Reshaping a two-helix minibinder against a bacterial DUF4214 domain

An arginine stands out on the surface of the target, a bacterial DUF4214 domain-containing protein, its charged tip beside a stretch of aromatic and aliphatic side chains. A 71-residue minibinder lays two helices across this site. All the structures and outcomes that follow come from computer models, and none has been checked by experiment.

The target sequence: MHYLTKIYNASFKRLPDPDRLRYWISNFSSGKDDERAVASSFLASAEFKERYGEDVSNESYVNTLYINVLGRGPDEPSLIYWLCQLNTGSETRYEVLLGFSESS

The starting binder: SREEELRELRAQLAENREIRQILQDAIGEEEAKARRRPSRSIRLKIVILKLMLGIARRKIRVLQGMIAIVQ

Backbone model:
């Protein structure tokens, strides 16, 4: 095992393997219309915490949400709005995610 | 060895490309559902799948860079 491979493995937790992912998606898409239960399960996952968790800054989180979900970065008023909500604790990252799914 | 390292990196790259494809297909199916019958649940599922796709795309980019270094 070479140095670079060890760095990669230490730096990234794996997404589920393809078969486990297909199984998870089957349950995920056939399930209840309970948005909170779905979001809570994903937010608790190791994969989400690695990429979008508290070790990632609020600014990086908001930018990443815009890019991955909307395909564009936030304008400055939008970024300031979300940062204010997150930094003051007026909204959690979960509530921001929910807001994206409803209004974006 | 270098050969073993390249083999492992390429195996991980192939796996993450398959994961990317699975997520892209799932997003397409949910988006088709949303066009027929919009719902908040389907919208949230699409957002979550897109965030997972972002993770897979980042891993692919890193693996491609590591393979280029080792080659």
């Amino acid at each position: 095992m070479h140095y670079l491979t060890k760095i990669y493995n230490a730096s990234f937790k794996r997404l589920p393997d393809p078969d486990r992912l297909r199984y998870w998606i089957s349950n995920f898409s056939s399930g209840k219309d309970d948005e909170r239960a779905v979001a809570s399960s994903f937010l608790a996952s190791a994969e989400f915490k690695e990429r979008y968790g508290e070790d990632v800054s609020n600014e990086s989180y908001v930018n990443t949400l815009y890019i991955n979900v909307l395909g564009r970065g936030p304008d400055e008023p939008s970024l300031i709005y979300w940062l204010c909500q997150l930094n003051t604790g007026s909204e959690t990252r979960y509530e921001v995610l929910l807001g994206f799914s409803e209004s974006s | 060895s270098r050969e073993e390292e390249l083999r492992e990196l390429r195996a991980q790259l192939a796996e993450n490309r398959e994961i990317r494809q699975i997520l892209q297909d799932a997003i397409g199916e949910e988006e088709a559902k949303a066009r027929r019958r919009p719902s908040r649940s389907i919208r949230l599922k699409i957002v979550i799948l897109k965030l997972m796709l972002g993770i897979a795309r980042r891993k692919i980019r890193v693996l491609q860079g590591m393979i280029a270094i080792v080659q």

The arginine is the target's Arg51. The binder's second helix runs past it and over the target's Phe28, Phe42 and Tyr52, while the first helix covers the target's Pro18 and Leu21. Each step mutates the running best, initially the starting binder, and is compared with it.

The first step puts isoleucine in place of the binder's Lys45, which rests on the target's Phe28 and hydrogen-bonds to its backbone. Predicted binding is about the same, and the mutation is set aside. Isoleucine keeps the ring contact without the hydrogen bond, suggesting that this bond is dispensable.

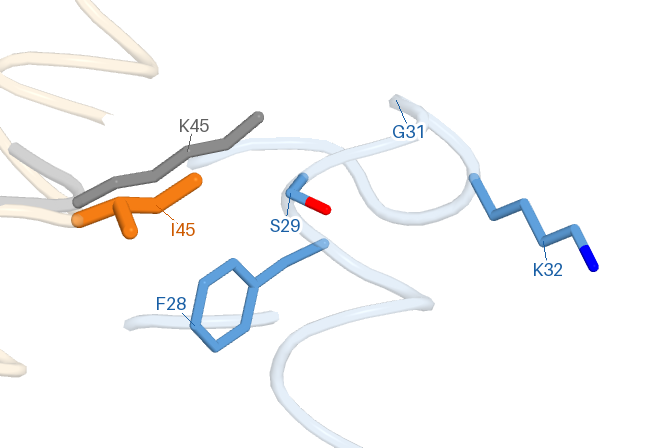
Isoleucine in place of Lys45 near the target's Phe28 and Ser29, with the old side chain gray, the new one orange and target residues blue. The close-ups each come from a single predicted structure, whose polar contacts are dashed; the discussion ignores those that don't recur across predictions.

Next comes leucine in place of the binder's Ser41, which only grazes the target's Asp33 and Glu35. The score hardly moves, so the starting binder stays. Leucine also brushes the target's Val38, but its contacts are probably too light to matter.

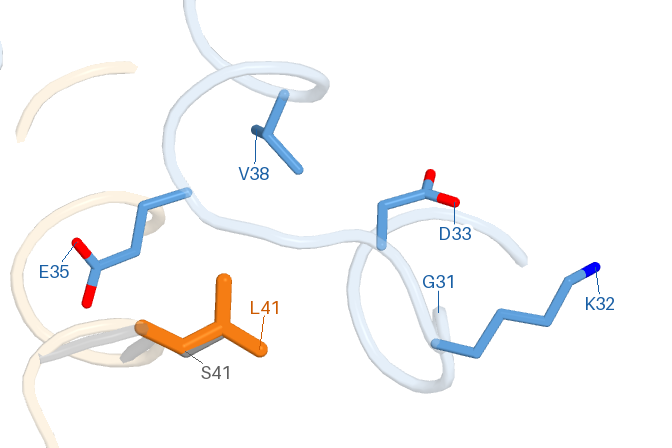
Leucine in place of Ser41, with the target's Asp33, Glu35 and Val38.

The third step combines leucine in place of Gln12, leucine in place of Ser41, isoleucine in place of Met52 and glutamate in place of Ile55. On the target, the old glutamine touches Tyr8, the serine skims Asp33 and Glu35, the methionine lies against Trp24 and Phe42, and the isoleucine meets Leu15, Glu47, Arg51 and Tyr52. The set is predicted to strengthen binding, and all four mutations enter the running best.

Leu12 stays on the target's Tyr8, Leu41 settles against its Asp33, Glu35 and Val38, and Ile52 adds its Phe48. Glu55 forms a salt bridge with the target's Arg51. Charge pairing and fuller packing are both plausible contributors, but this step cannot separate them.

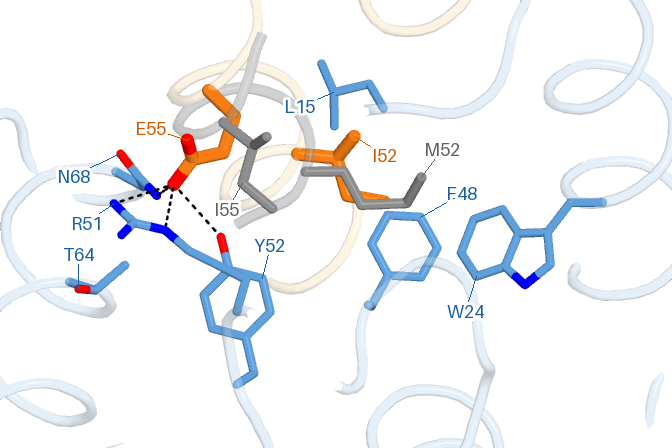
Glutamate in place of Ile55 and isoleucine in place of Met52, with the target's Leu15, Trp24, Phe48, Arg51 and Tyr52.

Arginine then goes in place of the binder's Glu55, the residue now touching the target's Leu15 and paired with its Arg51. The result is a predicted loss, and glutamate stays. The new arginine finds salt bridges with the target's Glu47 and Glu50, but leaves Leu15 and brings a positive charge against Arg51. Those bridges apparently do not repay the cost.

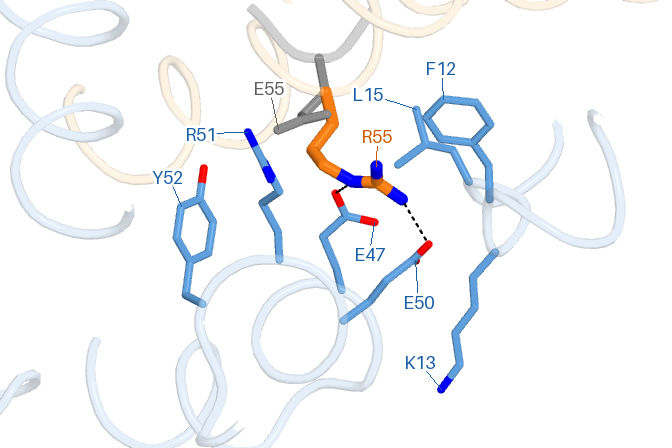
Arginine in place of Glu55, with the target's Leu15, Glu47, Glu50 and Arg51.

The fifth step brings tyrosine in place of Ser1, aspartate in place of Glu15, isoleucine in place of Leu41 and serine in place of Leu44. On the target, the old serine barely reaches His2, the glutamate rests on Pro18, and Leu41 touches Asp33, Glu35 and Val38. The binder's Leu44 nestles among the target's Glu35, Val38, Ala39, Leu97, Leu98 and Ser101. This design is inferior by the score and is dropped.

Tyr1 remains peripheral, Asp15 draws back from the target's Pro18, and Ile41 loses its Val38. Ser44 only skims the pocket that leucine filled. That lost hydrophobic packing is a likely cause, though no single mutation is isolated.

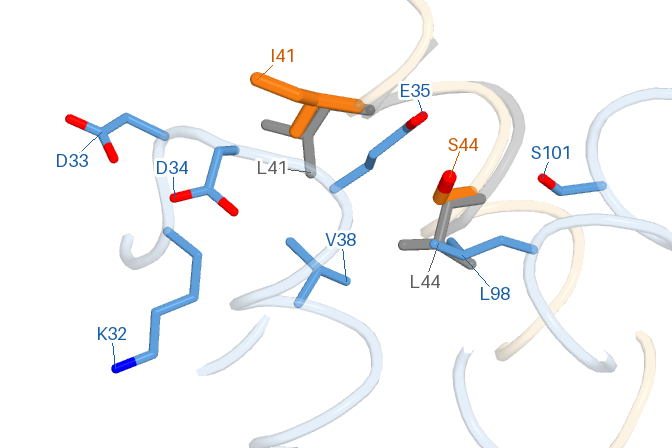
Serine in place of Leu44 and isoleucine in place of Leu41, with the target's Asp33, Glu35, Val38, Leu98 and Ser101.

Glutamine is tried in place of the binder's Lys59, which lies against the target's Tyr8 and Phe12 and hydrogen-bonds to the backbone of its Lys13. A predicted gain follows, and Gln59 is carried forward. Glutamine keeps these contacts and adds a hydrogen bond to the target's Tyr8. Its amide can both donate and accept hydrogen bonds, and a neutral group may sit more comfortably than a charged one against these rings.

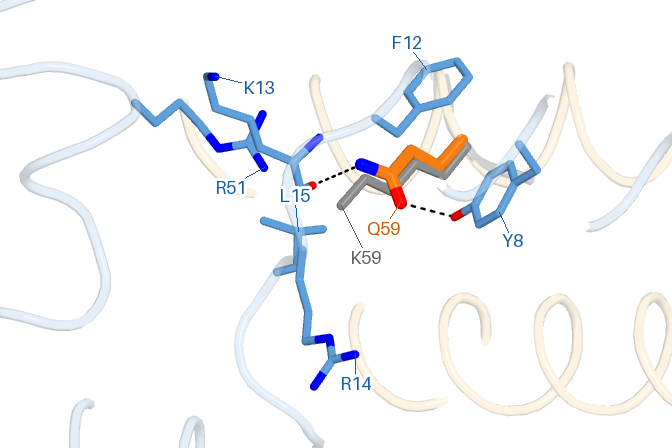
Glutamine in place of Lys59, with the target's Tyr8, Phe12 and Lys13.

The seventh step puts lysine in place of the binder's Arg40, which forms a salt bridge with the target's Glu102. Predicted binding is essentially unchanged, and arginine remains. Lysine gives up the bridge and leans on the target's Glu35, so this ion pair seems to contribute little.

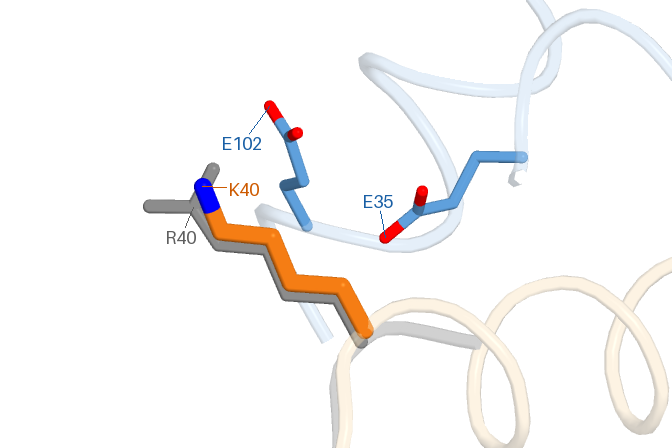
Lysine in place of Arg40, with the target's Glu35 and Glu102.

Now tyrosine goes in place of the binder's Lys45, which in the running best touches the target's Phe28 and Val38 and hydrogen-bonds to the backbone of its Ser29. The mutation is predicted to weaken binding sharply and is discarded. Tyrosine lies on the target's Phe28 and Ser29 without the hydrogen bond, and the binder's Leu49 loses touch with Phe28. Since isoleucine also lacked a hydrogen bond and was tolerated, the bulky ring is the likelier problem.

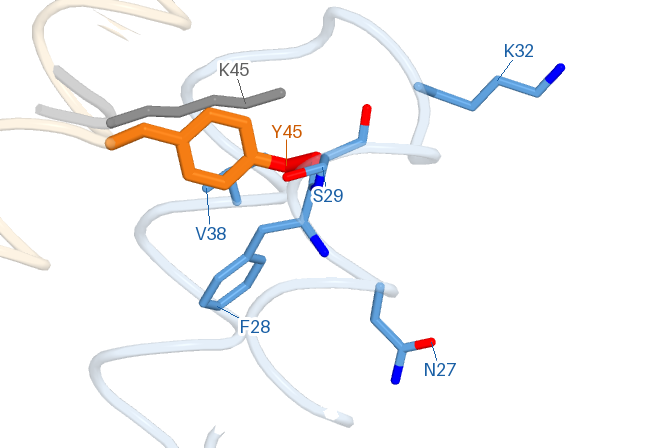
Tyrosine in place of Lys45, with the target's Phe28, Ser29 and Val38.

The ninth step tries leucine in place of the binder's Gly54, which makes only glancing contact with the target's Asn68. The predicted loss is large, and glycine stays. Leucine does press against Asn68, but the binder's Leu51 comes away from the target's Tyr52 and Thr64, and the binder's Lys50 from its Val69. The added side chain may prop the helix off the surface.

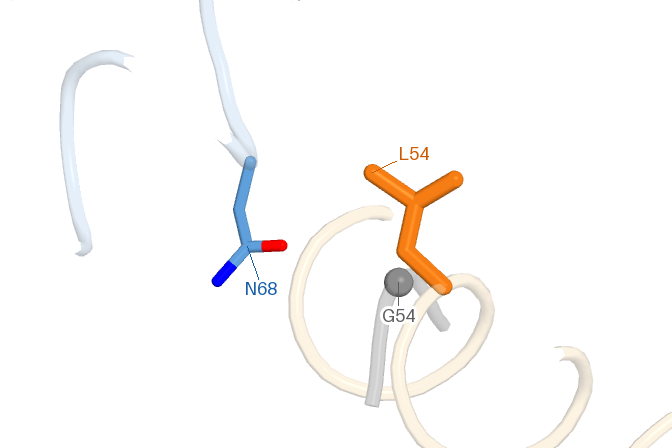
Leucine in place of Gly54, beside the target's Asn68.

Tyrosine next goes in place of the binder's Leu49, which touches the target's Phe28. This design is superior by the score and becomes the running best. Tyrosine spans the target's Ile25 and Phe28, recovering an Ile25 contact that leucine made in the starting binder. Its broad ring probably covers this hydrophobic patch more fully.

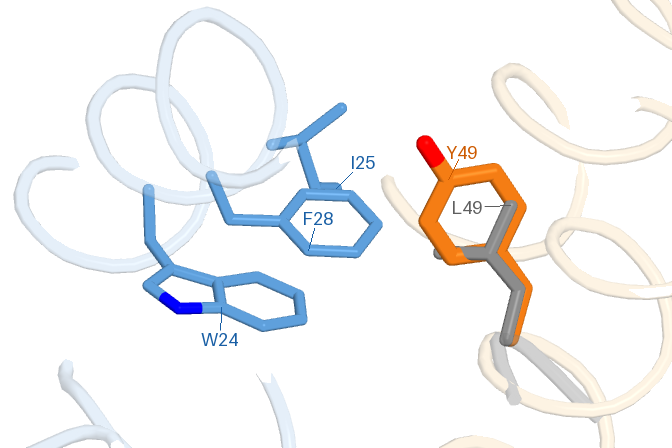
Tyrosine in place of Leu49, with the target's Trp24, Ile25 and Phe28.

The eleventh step puts aspartate in place of the binder's Glu8, a hydrogen-bond partner of the target's Thr5. The two designs score about level, so glutamate is retained. The shorter acid bonds to the target's His2 instead, apparently an even trade.

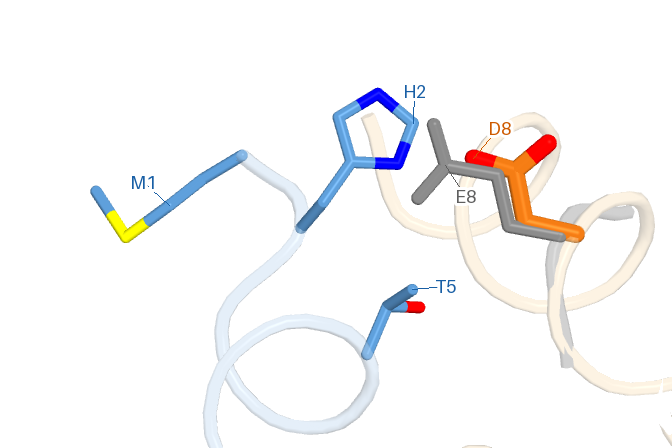
Aspartate in place of Glu8, with the target's His2 and Thr5.

Serine is then tried in place of the binder's Gly54, still just within reach of the target's Asn68. Binding is predicted to weaken greatly, and the mutation is rejected. Serine touches Asn68 and hydrogen-bonds to it, while the binder's Leu12 and Glu15 lose their contacts with the target's Arg14. With a small polar residue and a larger hydrophobic one both faring badly, the simplest inference is that there is little room for a side chain.

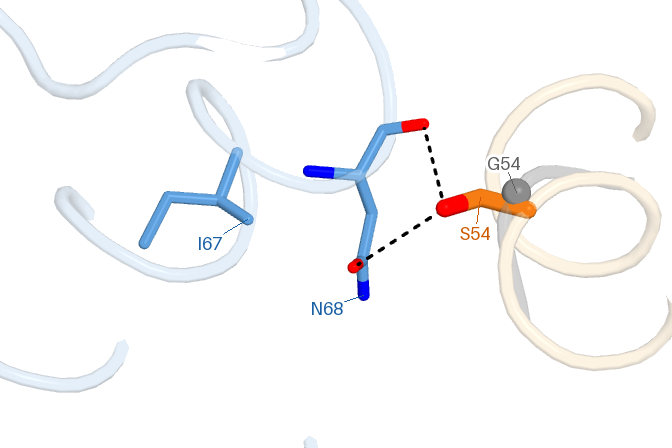
Serine in place of Gly54, with the target's Ile67 and Asn68.

The thirteenth step combines lysine in place of Arg40, methionine in place of Ile52, isoleucine in place of Glu55 and phenylalanine in place of Gln59. On the target, the old arginine pairs with Glu35 and Glu102, and the isoleucine touches Trp24, Phe42 and Phe48. The glutamate pairs with the target's Arg51, and the glutamine hydrogen-bonds to its Tyr8 and Lys13 backbone. Together the mutations give a large predicted loss, and none is kept.

Met52 retains the same aromatic partners, while Lys40 forms no salt bridge. Ile55 and Phe59 both pack against the target, but give up the salt bridge and the hydrogen bonds, respectively. Losing these polar pairings may explain the result, though the shares are unknown.

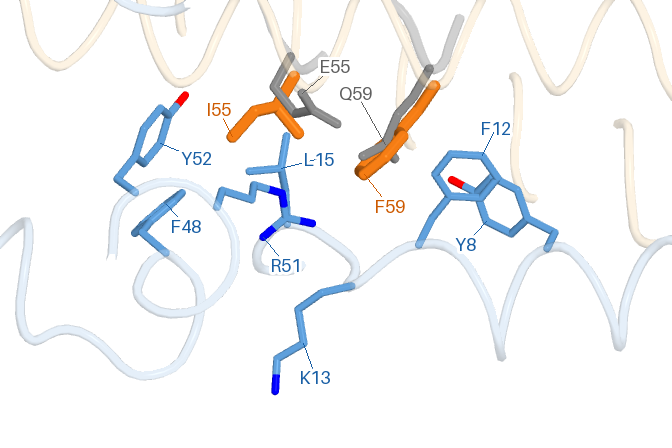
Phenylalanine in place of Gln59 and isoleucine in place of Glu55, with the target's Tyr8, Phe12, Lys13, Leu15, Arg51 and Tyr52.

The following step makes one of those mutations alone: isoleucine in place of the binder's Glu55, which touches the target's Leu15 and pairs with its Arg51. The design is far inferior by the score, so glutamate stays. Isoleucine contacts the target's Leu15, Arg51 and Tyr52 but cannot form a salt bridge. Taken with the arginine variant, this points to the negative charge as the valuable feature, and suggests that it contributed to the third step's predicted gain.

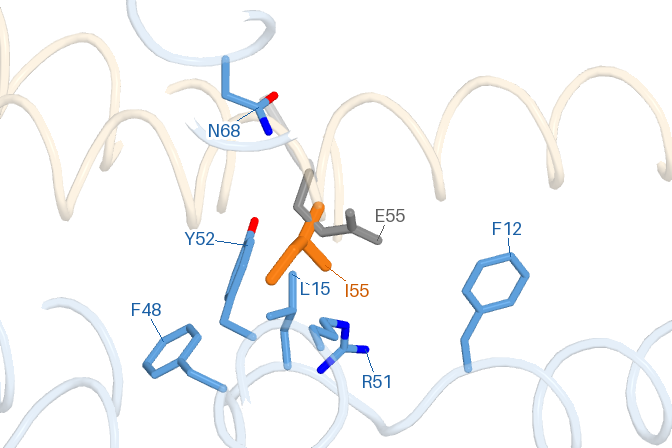
Isoleucine in place of Glu55, with the target's Leu15, Arg51 and Tyr52.

Threonine goes in place of the binder's Ser1, which scarcely reaches the target's His2. There is no appreciable predicted change, and serine is kept. Threonine is just as loosely engaged, as might be expected at a chain end.

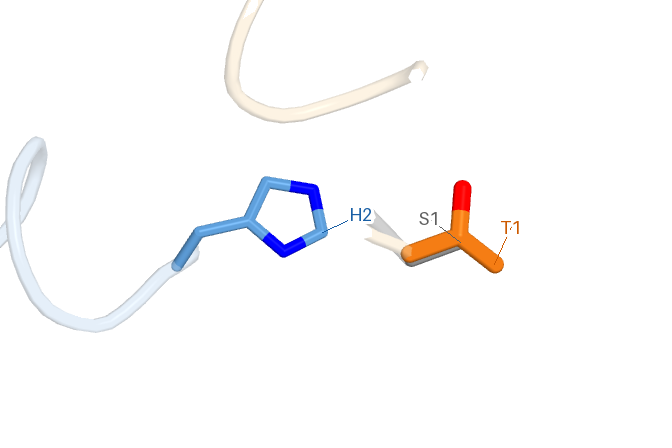
Threonine in place of Ser1, near the target's His2.

The sixteenth step puts asparagine in place of the binder's Glu15, which forms a salt bridge with the target's Arg14 and touches its Asp17 and Pro18. Predicted binding holds about steady, and the running best stands. Asparagine keeps only the Pro18 contact, so this salt bridge appears to matter much less than the one to the target's Arg51.

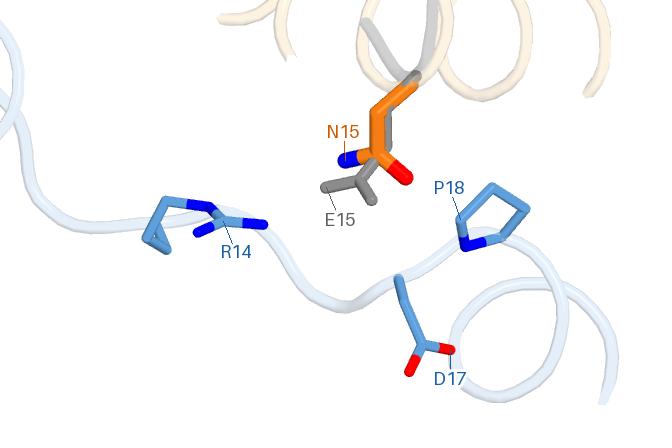
Asparagine in place of Glu15, with the target's Arg14, Asp17 and Pro18.

The overall best is the design from the tenth step, carrying the mutations to Leu12, Leu41, Tyr49, Ile52, Glu55 and Gln59. It shows a large predicted gain over the starting binder, and its interface is modelled with confidence.

The final binder: SREEELRELRALLAENREIRQILQDAIGEEEAKARRRPSRLIRLKIVIYKLILGEARRQIRVLQGMIAIVQ

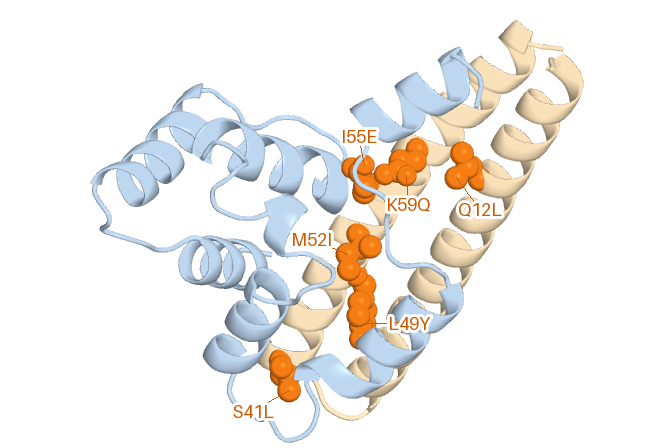
The whole final complex, with the target pale blue, the binder pale orange and the side chains that differ from the start as orange spheres.

For this target, the predictions favor a hydrophobic interface with a few well-placed polar partners. The binder's Leu44, Ile48, Leu51 and Ile52 supply aliphatic side chains to the surface formed by the target's Trp24, Val38, Phe42, Tyr52 and Leu97. The binder's Ile19 and Ile22 cover the target's Pro18 and Leu21, and its Met66 lies on the target's Leu4 and Tyr8, though several of these packing positions are never varied.

Single mutations give the clearest guidance. The models prefer glutamate at binder position 55 to pair with the target's Arg51, glutamine at 59 to hydrogen-bond with its Tyr8, tyrosine at 49 to cover its Ile25 and Phe28, and glycine at 54 opposite its Asn68. Binder positions 1, 8, 15, 40 and 41 tolerate the single mutations tried. The predictions argue against adding a side chain at 54, a bulky ring at 45, a positive or purely hydrophobic residue at 55 and, less certainly, a small polar residue at 44.